# Side-chain substitutions in a minibinder against an XRE-family helix-turn-helix domain

## Sequences and binding site

The target is the XRE-family helix-turn-helix domain of a DNA-binding transcriptional regulator from Promicromonospora thailandica.

Target sequence: MGMEQQTVGGETVTLAEYVDLKRRRRSLTWEQLATVVGVRYETLVEWRKENWGPIRLKQAVVLAKALDMDPRRFFEDAA

Starting binder, 69 residues: SEEEKIDRIIEIVDEAEKEIEKKAKKKGKKGEEYYDEMQRKLAKPLKAALDGEINLEELKEAFDKIISQ

This is the structural model for those sequences.
């Protein structure tokens, strides 16, 4: 197992699941989200596969702003 | 005002990432490893700024210190 988990409304989800939840709440397709962040769709697909691990600081803040989420979620493992 | 703070943070982060990219290129080491390490080091003061624990000037100073070290 060993997957990192997050809590949303009393449920435990991965970061990737949390991002997907926020995307759906804002009614954005993954393609629209890639456009907003300024990356290719395939780049976003790669990030999703790796539980957002390759995302860089600027991109993380931009993505979080677009999704109305806390960008610190991307930095929880920085310790 | 909160949106303006986030936009300013984005500018500060963008400038820092450009600087560490230039340093990675000049070091002649595996630039990827240096870049990844700097990303992890910058995340902490970024969190502090987003928490309101430090202001934007303090954020920029923290980034400059990390990058210059």
């Amino acid at each position: 197992m060993g997957m990192e988990q997050q809590t949303v409304g009393g449920e435990t989800v991965t970061l990737a699941e949390y991002v997907d939840l926020k995307r759906r709440r804002r009614s954005l397709t993954w393609e629209q989200l890639a456009t907003v962040v300024g990356v290719r769709y395939e780049t976003l697909v790669e990030w999703r596969k790796e539980n957002w691990g390759p995302i860089r600081l600027k991109q993380a803040v931009v993505l979080a702003k677009a999704l109305d989420m806390d960008p610190r979620r991307f930095f929880e493992d920085a310790a | 005002s909160e949106e303006e703070k986030i936009d300013r943070i984005i500018e500060i982060v963008d400038e820092a990432e450009k600087e560490i990219e230039k340093k990675a290129k000049k070091k002649g080491k595996k630039g990827e490893e240096y870049y990844d390490e700097m990303q992890r080091k910058l995340a902490k003061p970024l969190k502090a700024a987003l928490d309101g624990e430090i202001n934007l000037e303090e954020l920029k100073e923290a980034f400059d210190k990390i990058i210059s070290q």

The site combines the target's nonpolar L57, V61, V62, P71 and F75 with its basic R56, K58, K65 and R72. R56 lies in a loop and the others in helices. Helix 1 of the binder runs along target L57, K58, V61, V62 and K65, while helix 2 extends from R56 and L57 to P71, R72 and F75.

All structures and all effects on binding described here are computational predictions, not measurements. Each candidate is made from the running best and compared with it, and substitutions always refer to the binder.

## The nonpolar patch around target L57

V13I/L42M is a far better predicted binder than the starting design and becomes the running best. In helix 1, V13 rests against target L57 and K58, and the extra carbon of I13 lets it reach V61 too. In helix 2, M42 keeps the contact that leucine makes with L57. Fuller coverage of the nonpolar patch plausibly outweighs the contacts that binder E17 and D51 lose, although the two substitutions cannot be credited separately.

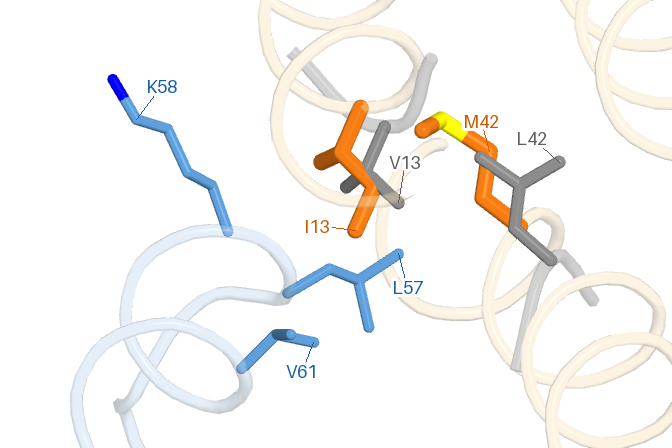
V13I/L42M beside target L57, K58 and V61, with old side chains in gray, new ones in orange and target residues in blue. In every panel, a dashed line is a polar contact in that particular model; a bond that most other predictions lack is treated as absent in the text.

L46F is predicted to destabilize the complex severely. L46, in helix 2, lies against target L57 and F75, and phenylalanine adds V61. Helix 1, however, loses the contacts of I6 with target K65 and I10 with V62, along with the hydrogen bond from E17 to the K58 backbone. The ring may be too bulky to fit without displacing that helix, and L46 stays.

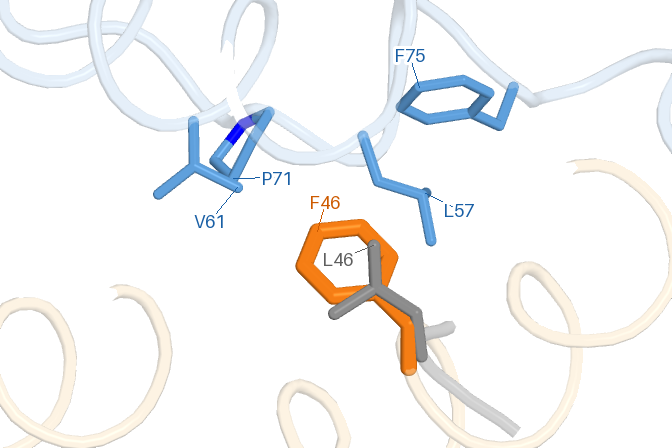
L46F with target L57, V61, P71 and F75.

## Target R56 and the flanks of the patch

Q39S leaves the score essentially unchanged and is not adopted. Q39, in helix 2, leans on target R56 and hydrogen-bonds to the L57 backbone, whereas the short serine only grazes L57. The salt bridge from binder D36 to R56 also disappears, but binder E17 gains a hydrogen bond to the L57 backbone, which may compensate.

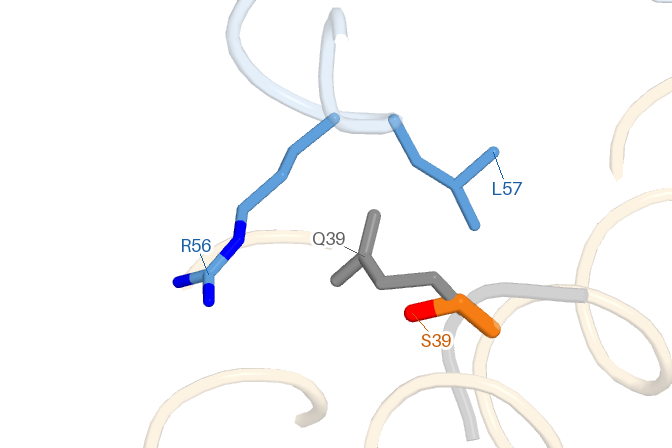
Q39S next to target R56 and L57.

Y35F/Q39M is inferior by the score and is set aside. F35, in helix 2, still lies against target R56 as tyrosine does. M39 touches L57 but has no polar group to replace glutamine's backbone hydrogen bond. Binder D36 loses its bridge to R56, and binder L50 its contact with F75. Unlike the serine candidate, this one gains no replacement hydrogen bond, which could matter, though neither substitution is isolated.

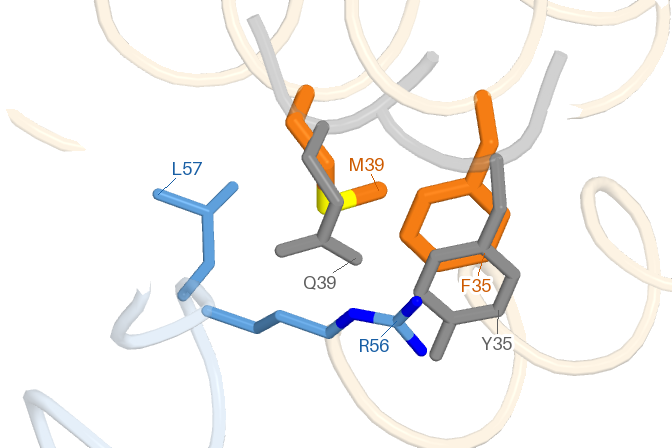
Y35F/Q39M with target R56 and L57.

With E3S, predicted binding is about the same, and the running best is retained. This position near the start of helix 1 only brushes target K65 as either glutamate or serine, so its charge appears to contribute little.

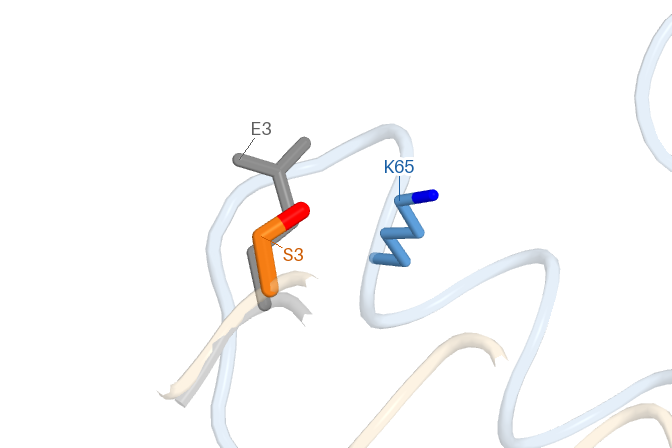
E3S and target K65.

E3D/I13V is a far poorer predicted binder and is dropped. D3 is as peripheral to target K65 as glutamate, while the return to valine at position 13 gives up V61. Binder D36 loses its bridge to R56, and binder E17 regains contacts with L57 and K58. Since position 3 tolerates serine, the shorter side chain at 13 is the likelier cause.

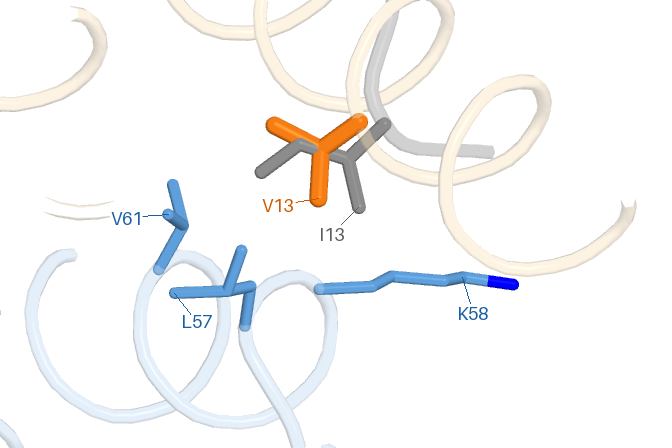
I13V facing target L57, K58 and V61.

Y35V is predicted to stabilize the complex and is carried forward. The tyrosine ring rests on target R56, whereas the small valine hardly reaches it, and no new contact appears. The contacts do not explain the gain, but they suggest that an aromatic ring against this arginine is dispensable.

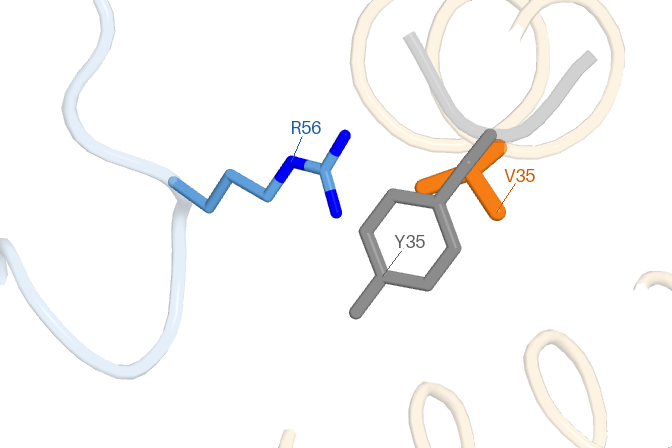
Y35V beside target R56.

## Target K58, R72 and the binder's periphery

By the score, D14F/E17D is inferior, so the running best stands. Both positions lie in helix 1 and face target K58. F14 contacts K58 and V62 but cannot keep aspartate's salt bridge. D17 forms its own bridge to K58 in place of glutamate's hydrogen bond to the backbone. Binder I10 also loses K58, and I13 loses L57, so moving the charge and adding a ring seems to disturb the neighboring packing.

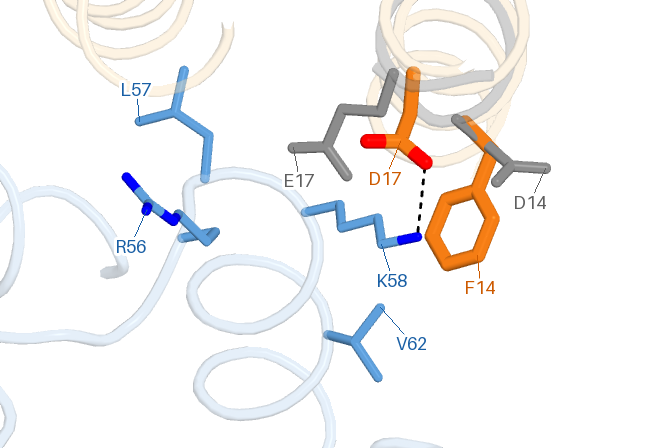
D14F/E17D with target R56, L57, K58 and V62.

K41Q/D51S, in helix 2, is superior by the score and becomes the running best. Position 41 has no persistent contact with the target before or after. D51 forms a salt bridge with target R72, which S51 only skims. An exposed ion pair can be worth little in water, and removing a lysine may ease repulsion from this basic site. The contacts themselves do not account for the gain or show which substitution provides it.

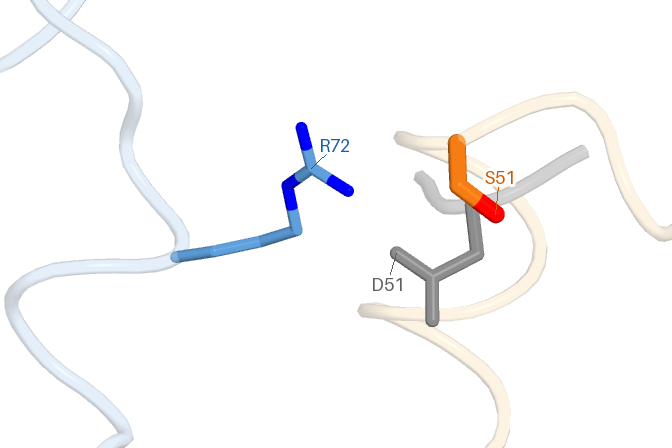
D51S near target R72.

D14Q/E17Y is a much poorer predicted binder and is discarded. It removes both acidic groups facing target K58: that of D14, which pairs with the lysine's charge, and that of E17, which hydrogen-bonds to its backbone. The candidate cannot be placed reliably on the target, so its new contacts are unknown. Lost charge complementarity and the bulk of tyrosine are both possible causes.

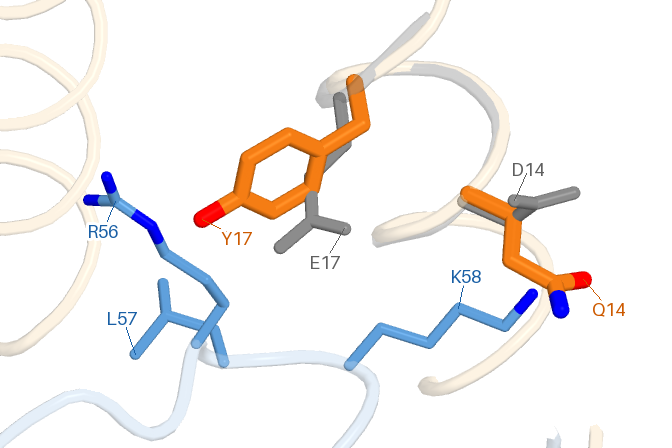
D14Q/E17Y laid onto the earlier design's pose, with target R56, L57 and K58.

K26R/Q69N has no appreciable effect on the score and is not kept. Position 26 in helix 1 and position 69 at the binder's C-terminus make no lasting target contact in either form. Binder K47 gains a hydrogen bond to the backbone of target A78, without evident benefit.

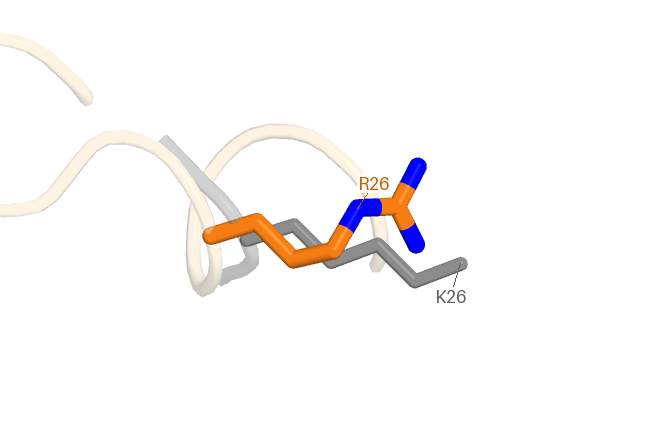
K26R, with no target residue close enough to be drawn.

E17D/D36S is an equivalent predicted binder, leaving the running best in place. The shorter D17 gives up the hydrogen bond to the backbone of target K58, and S36 in helix 2 gives up the salt bridge to R56. Each stays only marginally in touch with its partner, so neither interaction appears essential. This also points to D14F as the likelier liability in D14F/E17D.

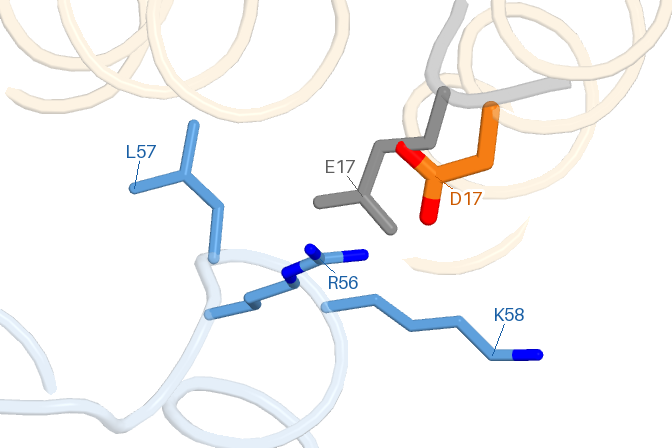
E17D with target R56, L57 and K58.

## Helix 2, from target R56 to F75

L50V is neutral by the score and is not adopted. Valine sits against target P71 and R72 just as leucine does, suggesting that a smaller aliphatic side chain suffices at this edge of the patch.

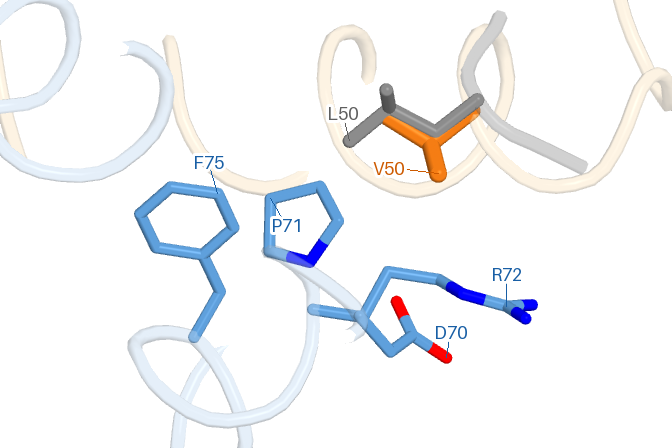
L50V against target D70, P71, R72 and F75.

V35T/A43S is predicted neither to stabilize nor to destabilize the complex, and the running best is unchanged. Threonine resembles valine in shape and makes similarly faint contact with target R56. A43 scarcely meets L57, while S43 settles against F75. Small hydroxyl-bearing side chains seem acceptable at both positions.

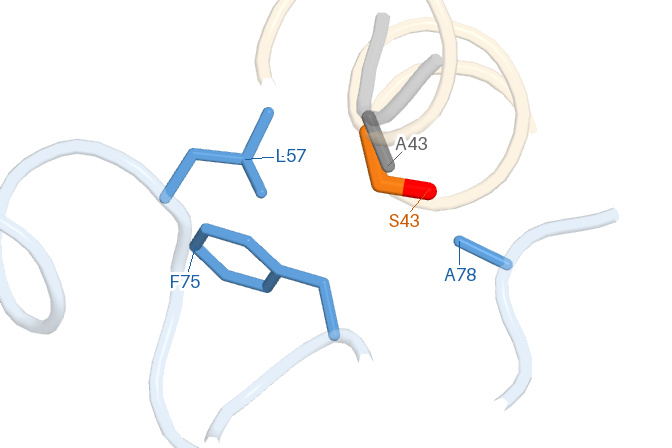
A43S with target L57, F75 and A78.

Q39E also scores level with the running best and is not kept. Glutamate preserves glutamine's contacts with target R56 and L57, including the hydrogen bond to the L57 backbone. Binder E17 gains a bond to that backbone as D36 loses its bridge to R56. The added negative charge brings no net predicted advantage, despite the nearby arginine.

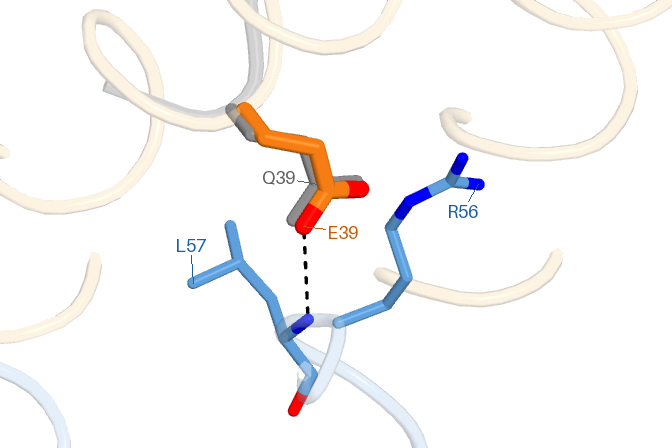
Q39E beside target R56 and L57.

A43E/L46F is a poorer predicted binder and is not pursued. E43 reaches target F75, placing a charged side chain against an aromatic one. F46 adds V61 and P71 to leucine's contacts with L57 and F75. Binder E17 gains contact with K58, but I13 loses V61. As with L46F alone, the ring appears to make its contacts at the expense of helix 1, and the share of A43E is unresolved.

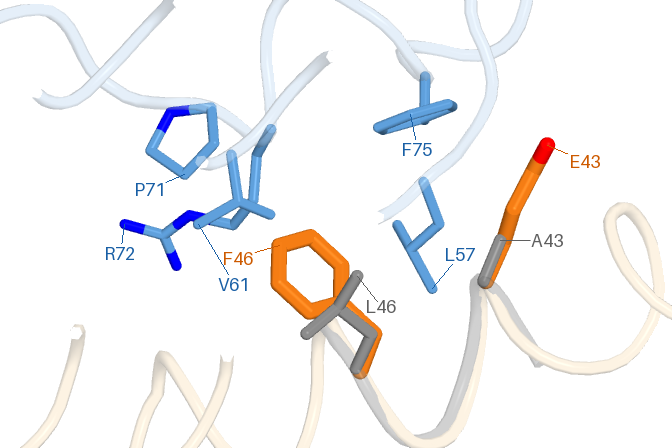
A43E/L46F among target L57, V61, P71, R72 and F75.

## Both helices across the site

I13Q/K47Y is far inferior by the score and is rejected. Polar Q13 retains only a trace of contact with target L57, where isoleucine covers L57, K58 and V61. In helix 2, K47 lies along target R72 and F75, whereas Y47 meets F75 and E76. The binder shifts: its I9 and I10 move onto L57, and E17 pairs with R56. Meanwhile its I6 and D7 lose K65, and I10 loses V62. Loss of the nonpolar anchor at 13 could explain the slip, though tyrosine may contribute.

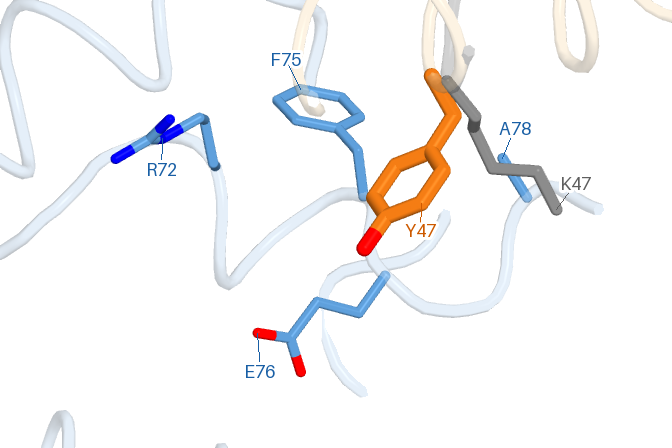
K47Y with target R72, F75, E76 and A78, the old binder laid onto the new pose.

I13K/K47Y is predicted to destabilize the complex greatly, and the running best holds. No dependable binding arrangement emerges for it. Lysine would put a positive charge where I13 meets target L57 and V61, next to the positive K58, which is probably unfavorable. Because K47Y accompanies both polar replacements of I13, its own effect remains unknown.

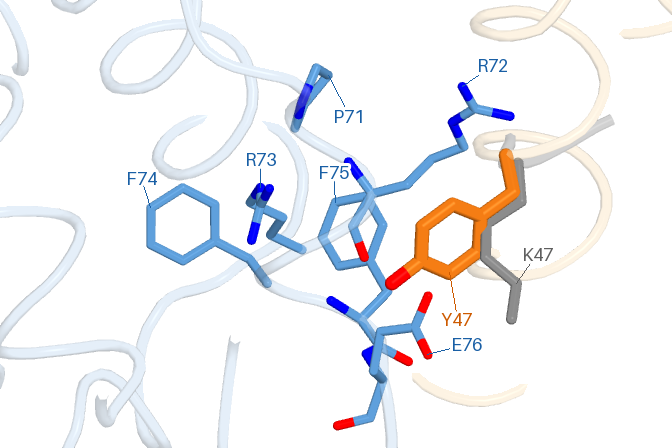
K47Y laid onto the earlier design's pose, with target residues P71 through E76.

E17W/Q39Y is a far poorer predicted binder and is not carried forward. E17 and Q39 hydrogen-bond to the backbone of target K58 and L57, respectively, and with large aromatics in their place the binder's position becomes uncertain. Each position tolerates a shorter residue in other candidates, so crowding near the target's R56 loop is a more plausible cause than the missing bonds alone.

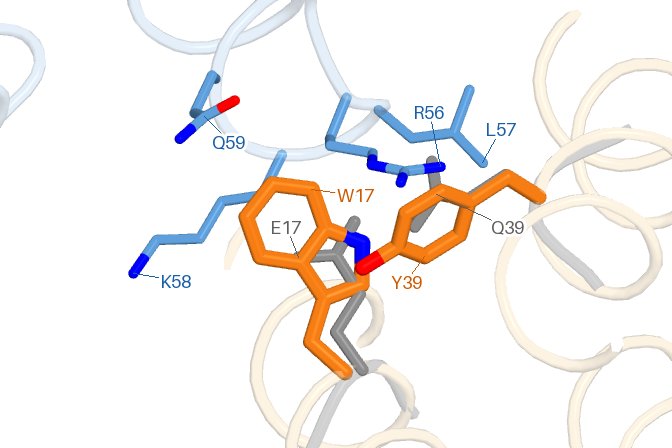
E17W/Q39Y laid onto the earlier design's pose, with target R56, L57, K58 and Q59.

## The overall interface and what it favors

The best design overall carries V13I/Y35V/K41Q/L42M/D51S. It is a far better predicted binder than the starting design, and its interface is modelled with confidence.

Final sequence: SEEEKIDRIIEIIDEAEKEIEKKAKKKGKKGEEYVDEMQRQMAKPLKAALSGEINLEELKEAFDKIISQ

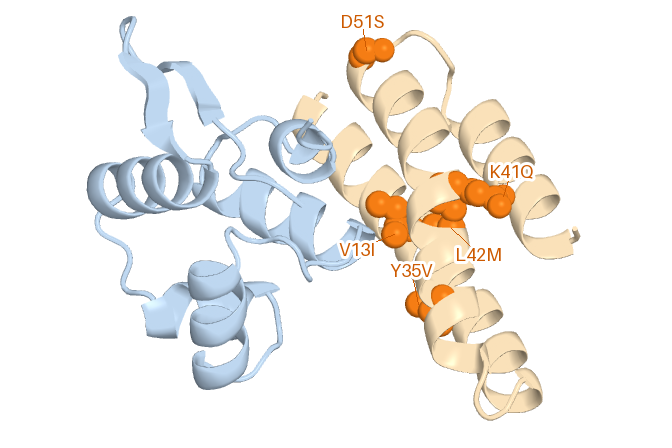
The whole final complex, with the target in pale blue, the binder in pale orange and the side chains that differ from the start as orange spheres.

The predictions favor a closely fitted, largely aliphatic center. Binder I10, I13, M42 and L46 together cover target L57, V61, V62 and F75. Isoleucine is preferred at 13, where it reaches V61, and every candidate that returns to valine or introduces a polar residue there fares far worse, though always alongside a second substitution. Leucine is preferred to phenylalanine at 46, even though the ring touches more of the target. At the edge, binder K47 lies along target R72 and F75, and leucine or valine at 50 covers P71 and R72.

Around this center, the favored design pairs binder D14 with target K58 and D7 with K65, with I6 also against K65. Both candidates that replace D14 score worse, while D7, I6 and I10 are never varied. Other salt bridges appear optional, including those from binder D36 to target R56 and from D51 to R72. Near R56, the predictions favor a small residue such as valine or threonine at 35, and accept glutamate or aspartate at 17 and glutamine, glutamate or serine at 39.

The features to avoid, by these predictions, are extra bulk at 46, polarity or charge at 13, and combinations that put aromatic rings at 14, 17 or 39, where the binder meets target R56, L57 and K58.